The binder covered a patch of strands and loops on a TNase-like domain-containing protein from unclassified Flavobacteriaceae, a surface where aromatic rings lay among acidic and basic side chains. Every structure and binding verdict here came from computation, and none from experiment.

Target sequence: MKKLLLVLFFIPLVSFGQTHSIKRVIDGDTFIIDNGERVRMIGINAPELKDQFGIESKNHLEKLIQYKQVTLVKDDLTKNRDYFKRLLRYVYVGETDISLKMISDGFAKAYLKYKFSKAEQYKLAAKD

Starting binder, a 68-residue minibinder: MDPRLRRIAREFYRRRGLSEEEVEAAVEFFARRFSLEEYEADFPPMPPRDEVEKVLQAALDDYEDEQQ

Predicted starting complex, target first:
Amino acid sequence: MKKLLLVLFFIPLVSFGQTHSIKRVIDGDTFIIDNGERVRMIGINAPELKDQFGIESKNHLEKLIQYKQVTLVKDDLTKNRDYFKRLLRYVYVGETDISLKMISDGFAKAYLKYKFSKAEQYKLAAKD
Amino acid sequence: MDPRLRRIAREFYRRRGLSEEEVEAAVEFFARRFSLEEYEADFPPMPPRDEVEKVLQAALDDYEDEQQ
């Protein structure tokens, strides 16, 4: 092992939560992870695939997560699963909040029908 | 399966032009794909119709892909 250990001692060891690989992106707000769980991203709503921009939204989410490790974060204000038994999660690649990026990039809308902890942040991102 | 959801799913798939045999197959596929087959005395409140229909369309897309 070359000198990578010296670099690791300089960078604080941070224990990130469990990460997952992506099995399949369904649309711009929904995907399946390596263990087969369906994840519905909290706080956004993407167009259906058959609607205008639905495929573009899906492709953008794929670009952001498809070959990355994602961290899934539960919100204390939401249930663990929705009616369809999908996991309700915030989704991160590194420090990037993927839902927020989908909104700010213009590929999904903030979905404010339900209460969630980052609602004000997502609402402001949708205005910009 | 929640009878309210079954009724909505049948109506949705009929509107999409499926035959009655195809409607029943698509509803069964949807129920299995989302683990919604169980009968419960106490189902949660239904989500809004637009949310339900978005999920039903995604399931229909998967169903049609698997028929090829």
């Amino acid at each position: 092992m070359k000198k990578l250990l010296l670099v690791l001692f300089f960078i604080p060891l941070v224990s990130f939560g469990q990460t997952h690989s992506i099995k399949r992106v369904i649309d711009g707000d929904t995907f399946i992870i390596d263990n087969g769980e369906r994840v519905r991203m909290i706080g956004i709503n993407a167009p259906e695939l058959k609607d205008q921009f639905g495929i573009e939204s899906k492709n953008h989410l794929e670009k952001l997560i498809q070959y990355k490790q994602v961290t899934l974060v539960k919100d204390d204000l939401t249930k663990n699963r929705d009616y369809f038994k999908r996991l309700l999660r915030y989704v991160y690649v590194g420090e990037t909040d993927i839902s927020l990026k989908m909104i700010s990039d213009g590929f999904a809308k903030a979905y404010l029908k339900y209460k969630f902890s980052k609602a004000e942040q997502y609402k402001l991102a949708a205005k910009d | 399966m929640d009878p309210r959801l079954r009724r909505i799913a049948r109506e949705f798939y009929r509107r999409r032009g499926l035959s009655e045999e195809e409607v029943e197959a698509a509803v069964e596929f949807f129920a299995r794909r989302f683990s919604l087959e169980e009968y419960e005395a106490d189902f949660p409140p239904m989500p809004p119709r637009d949310e339900v229909e978005k999920v039903l369309q995604a399931a229909l897309d998967d169903y049609e892909d698997e028929q090829q």

Trial 1 changed R to E at position 7, in the binder's first helix, where the arginine had no lasting contact with the target. The edit was predicted to be deleterious. The glutamate made no contact either, so the interface contacts did not explain the result, and the starting design remained the current lead.

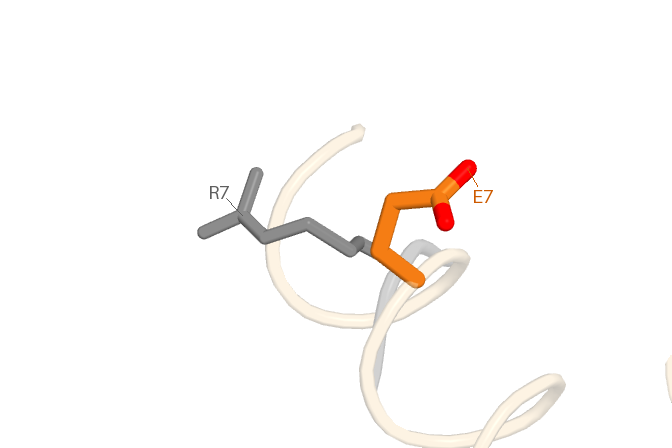
R to E at position 7, with no target residue near enough to draw; close-ups show old side chains in gray, new ones in orange and target residues in blue. The close-ups each come from a single predicted structure, whose polar contacts are dashed; some don't hold up in repeat predictions, and the text doesn't count them.

Trial 2 made two edits in the third helix: A to N at position 58 and Y to F at position 63. The alanine only grazed target I26, and the tyrosine had no steady partner. The modelled interaction got stronger, and this variant became the current lead. N58 rested against I26 and hydrogen-bonded to target D27, while F63 stayed out of contact. An amide reaching a carboxylate was the likelier explanation, although neither edit was tested alone.

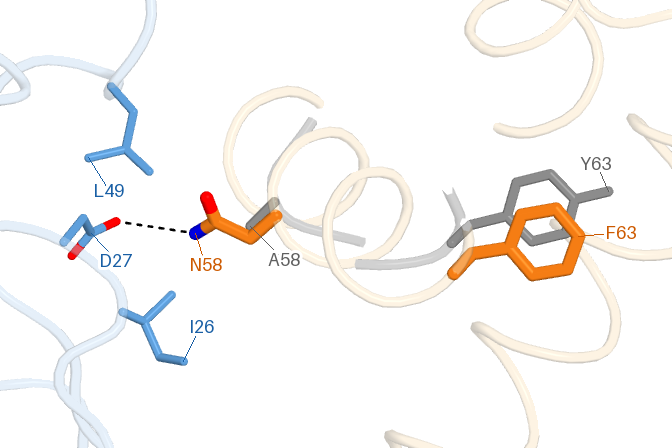
A to N at position 58 and Y to F at position 63, with target I26, D27 and L49.

Trial 3 changed P to F at position 44 and M to R at position 46, loop residues that both leaned on target Y83. The pair came out far behind in the prediction. F44 spread across target K79, R81, D82 and Y83, but R46 hardly reached Y83, and binder K54 lost a salt bridge to target D27. Losing proline's rigidity or methionine's nonpolar contact may have unsettled the loop.

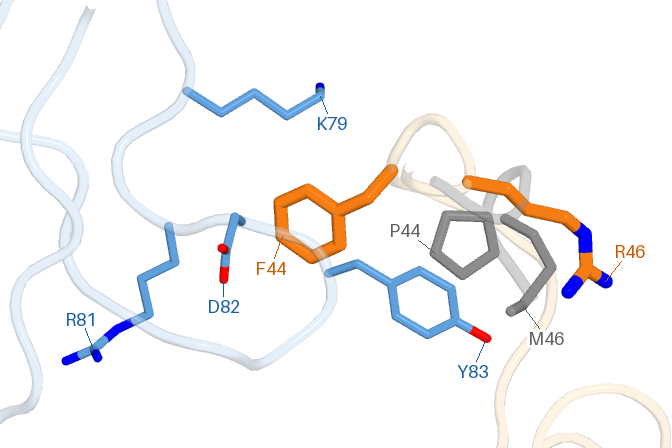
P to F at position 44 and M to R at position 46, with target K79, R81, D82 and Y83, the old binder overlaid on the new pose.

Trial 4 changed A to P at position 41, a loop site with no stable target contact. It was inferior by the score. The proline found no partner, but its neighbours shifted: binder F43 met target Y83 and K85, while binder L36 left K85 and P44 left Y83. Proline restricts the backbone, and it probably reshaped the loop.

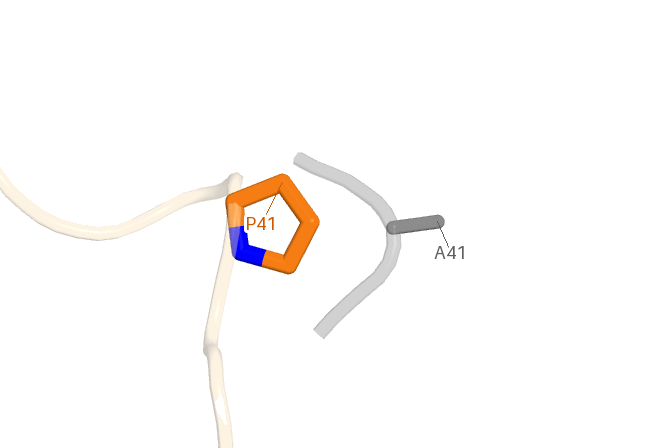
A to P at position 41, the old binder overlaid on the new pose, with no target residue near enough to draw.

Trial 5 combined L to F at position 5 with K to M at position 54. The first-helix leucine lay against target Y83 and F84. The third-helix lysine formed salt bridges with target D27 and D29, hydrogen-bonded to the backbone of A46 and touched E48. Together the edits were predicted to impair binding severely. F5 kept both aromatic partners, whereas M54 retained only E48. Removing a positive charge from an acidic site was a plausible cause, but the phenylalanine could also have contributed.

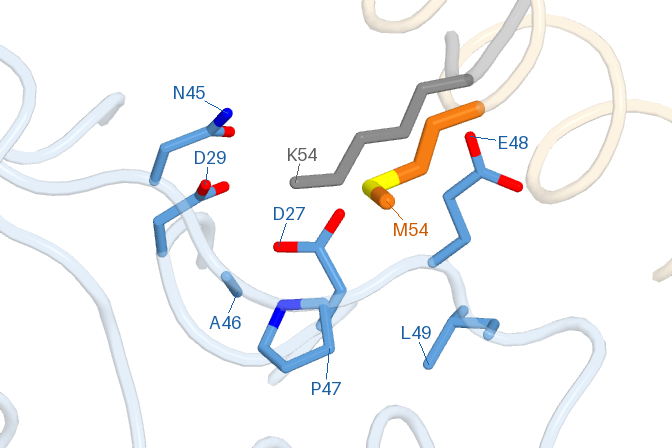
K to M at position 54, with target D27, D29 and N45 through L49.

Trial 6 changed M to I at position 46, the loop methionine resting on target Y83. The modelled interaction got much weaker. I46 had no steady target contact, and the hydrogen bonds from binder D2 to Y83 and from binder R33 to target R38 disappeared. Isoleucine branches next to the backbone and reaches less far, so shape seemed to matter beyond hydrophobicity.

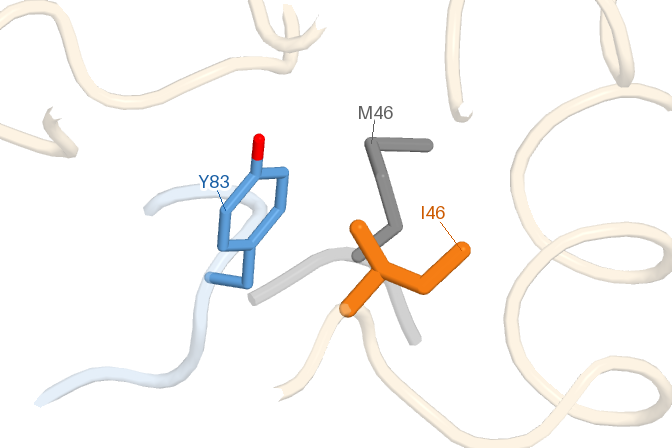
M to I at position 46, with target Y83.

Trial 7 paired P to N at position 47 with D to V at position 61. The loop proline sat against target Y83 and F84, and the third-helix aspartate just brushed target L49. This variant was far inferior by the score. It could not be placed reliably on the target, so its contacts were unknown. Replacing a rigid, nonpolar ring beside the aromatics may have been costly, though the valine's share was unresolved.

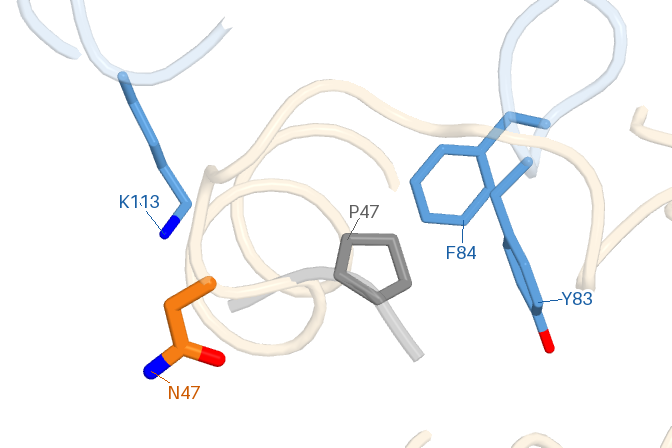
P to N at position 47, with target Y83, F84 and K113, the variant overlaid on the earlier design's pose.

Trial 8 returned to L to F at position 5, beside target Y83 and F84, and added S to W at position 35, a loop serine whose backbone hydrogen-bonded to target K85. The combination was predicted to be strongly deleterious. F5 again kept its partners, but W35 lost the bond, and nearby binder R33 lost its own to target R38. The bulky tryptophan may have displaced this stretch, but the edit at position 5 was never isolated.

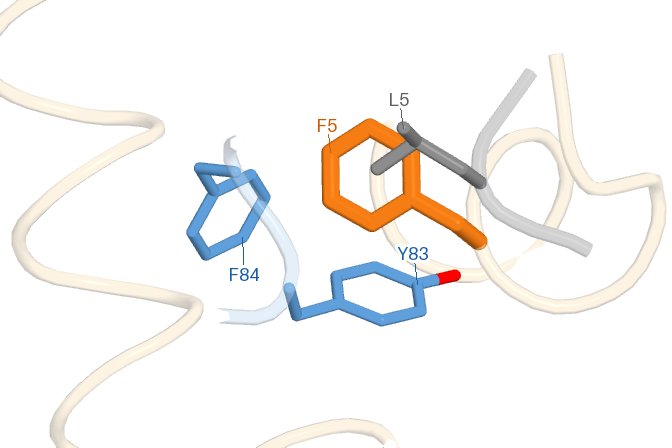
L to F at position 5, with target Y83 and F84.

Trial 9 changed R to Q at position 33, in the second helix. The arginine made a backbone hydrogen bond with target R38, and its positive charge sat near target R24 and R38. The edit was predicted to improve binding and was carried forward into the current lead. Q33 preserved the backbone bond and added a further hydrogen bond to R38. The neutral amide probably relieved repulsion while giving the target arginine an acceptor.

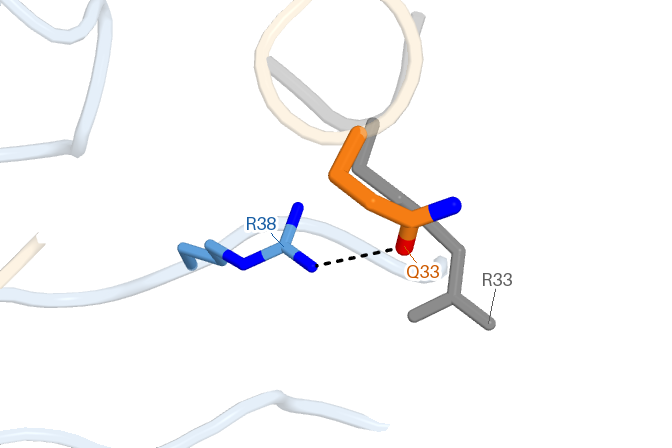
R to Q at position 33, with target R38.

Trial 10 changed S to G at position 35, the serine bonded through its backbone to target K85. The edit was predicted to be neutral, and the current lead stood. Glycine kept the bond, suggesting that the serine side chain was dispensable.

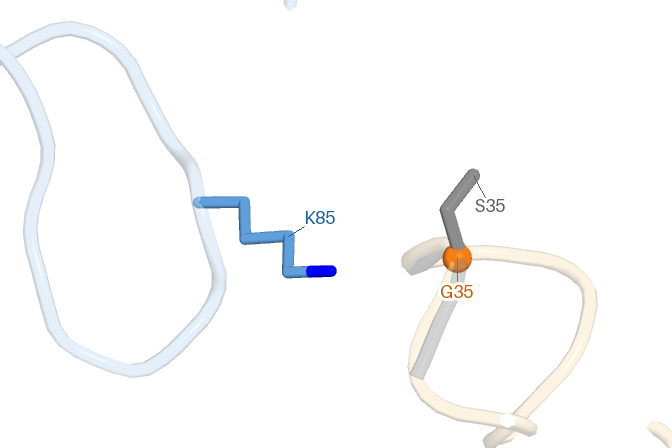
S to G at position 35, with target K85.

Trial 11 changed M to L at position 46, again at the contact with target Y83. The variant came out about level in the prediction and was not adopted. L46 still lay against Y83. Leucine branches farther from the backbone than isoleucine, which may have let it stand in for methionine.

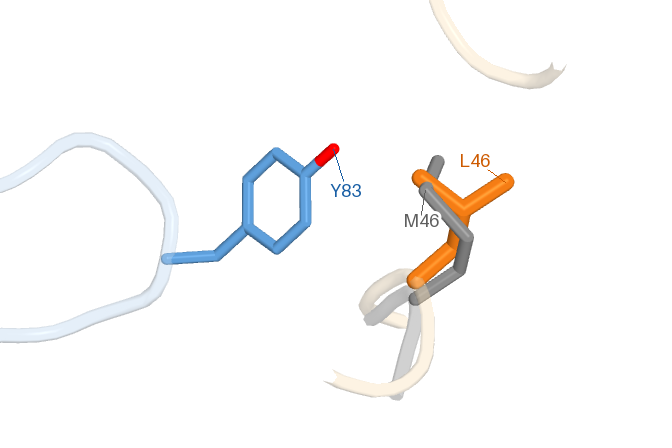
M to L at position 46, with target Y83.

Trial 12 changed L to V at position 36, a loop leucine nestled against target K85. The modelled interaction got weaker. V36 scarcely reached the lysine, and binder S35 lost its backbone bond to it, although binder E40 gained a salt bridge there. Valine was probably too short to cover the lysine's hydrocarbon stem.

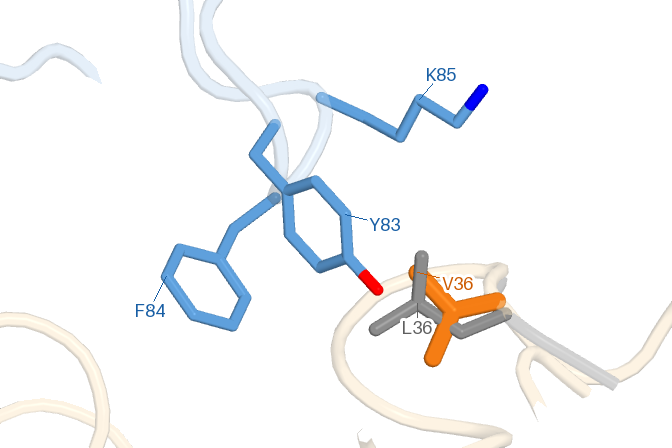
L to V at position 36, with target Y83, F84 and K85.

Trial 13 made P to E at position 48 and E to L at position 51. The loop proline touched target K113, while the third-helix glutamate lay against target Y111 and Y114 and hydrogen-bonded to both. The prediction put this variant far behind. No trustworthy binding arrangement emerged. Leucine's side chain cannot hydrogen-bond to tyrosines, and losing proline may have loosened the loop, so either edit could have been responsible.

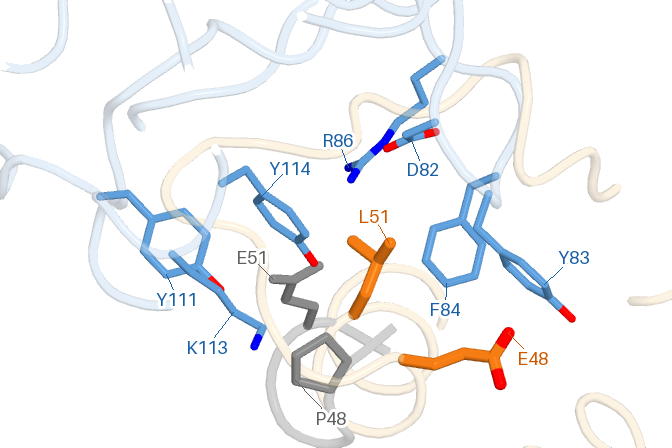
P to E at position 48 and E to L at position 51, with target D82, Y83, F84, R86, Y111, K113 and Y114, the variant overlaid on the earlier design's pose.

Trial 14 joined S to G at position 35, by target K85, with V to I at position 52, a third-helix valine touching target F84. Predicted binding was essentially unchanged, as was the current lead. G35 held the backbone bond and I52 stayed on F84, where there was apparently room for a slightly larger side chain.

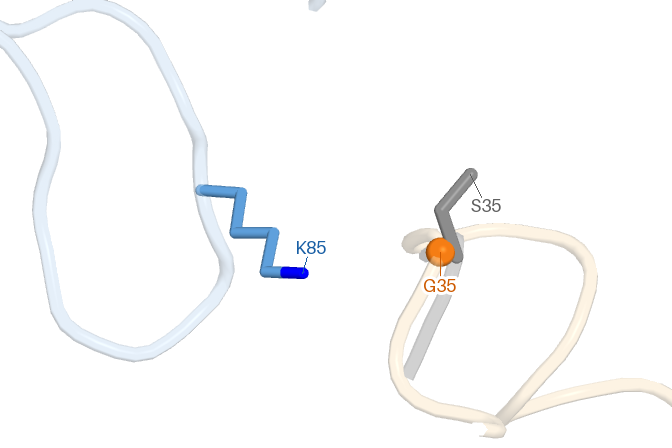
S to G at position 35, with target K85.

Trial 15 changed Q to G at position 57, a third-helix glutamine hydrogen-bonded to target K50. The variant was about equal by the score and was set aside. G57 lost that contact, but binder R16 settled against K50 and formed a salt bridge with target E48, perhaps compensating.

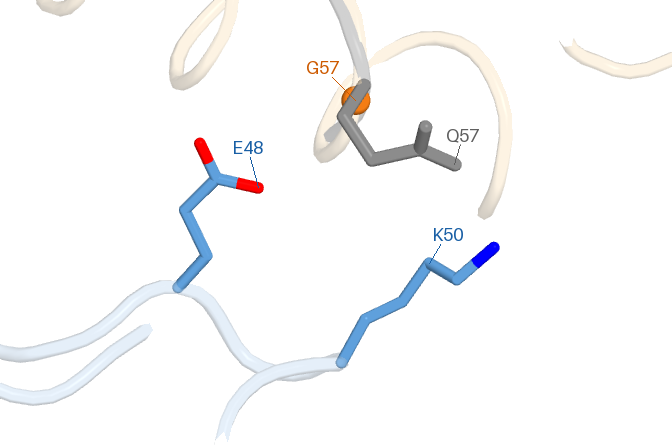
Q to G at position 57, with target E48 and K50.

Trial 16 combined M to L at position 46 with V to I at position 52, the residues on target Y83 and F84 respectively. The modelled interaction stayed about the same. Both contacts survived, consistent with tolerance of these similar nonpolar side chains, although binder Q33 traded its hydrogen bonds to target R38 for simple contact.

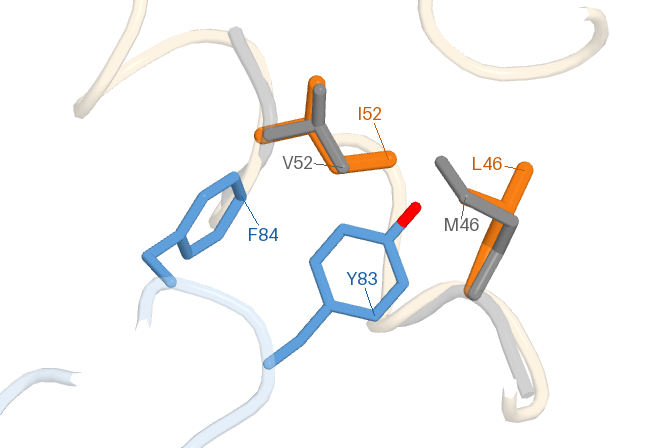
M to L at position 46 and V to I at position 52, with target Y83 and F84.

The best design overall came from trial 9 and carried R to Q at position 33, A to N at position 58 and Y to F at position 63. It was superior to the start by the score, and its interface was predicted with confidence.

Final sequence: MDPRLRRIAREFYRRRGLSEEEVEAAVEFFARQFSLEEYEADFPPMPPRDEVEKVLQNALDDFEDEQQ

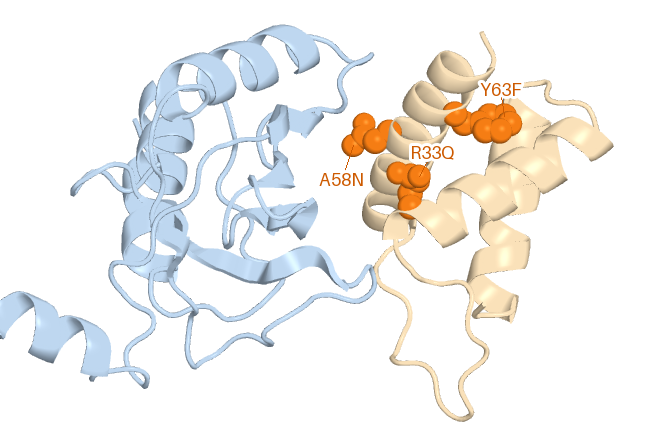
The whole final complex, with the target in pale blue, the binder in pale orange and side chains that differ from the start as orange spheres.

The predictions favored a nonpolar cradle around target Y83 and F84, built from binder L5, F30, F34, P44, M46, P47, V52 and V55. Position 46 accepted methionine or leucine, and position 52 valine or isoleucine. Beside target K85, they favored leucine at position 36 and a small residue at 35.

Around that core, the favored designs matched the target's polar groups: neutral Q33 by target R38, N58 by D27, positive K54 by D29, and E51 by Y111 and Y114. The evidence was clearest for position 33, since the others changed only in pairs.

The predictions argued against arginine at binder position 33, isoleucine at 46, valine at 36, proline at 41 and glutamate at 7. More tentatively, they discouraged aromatic bulk at 5 or 35, replacing the loop prolines, and putting nonpolar side chains at 51 or 54.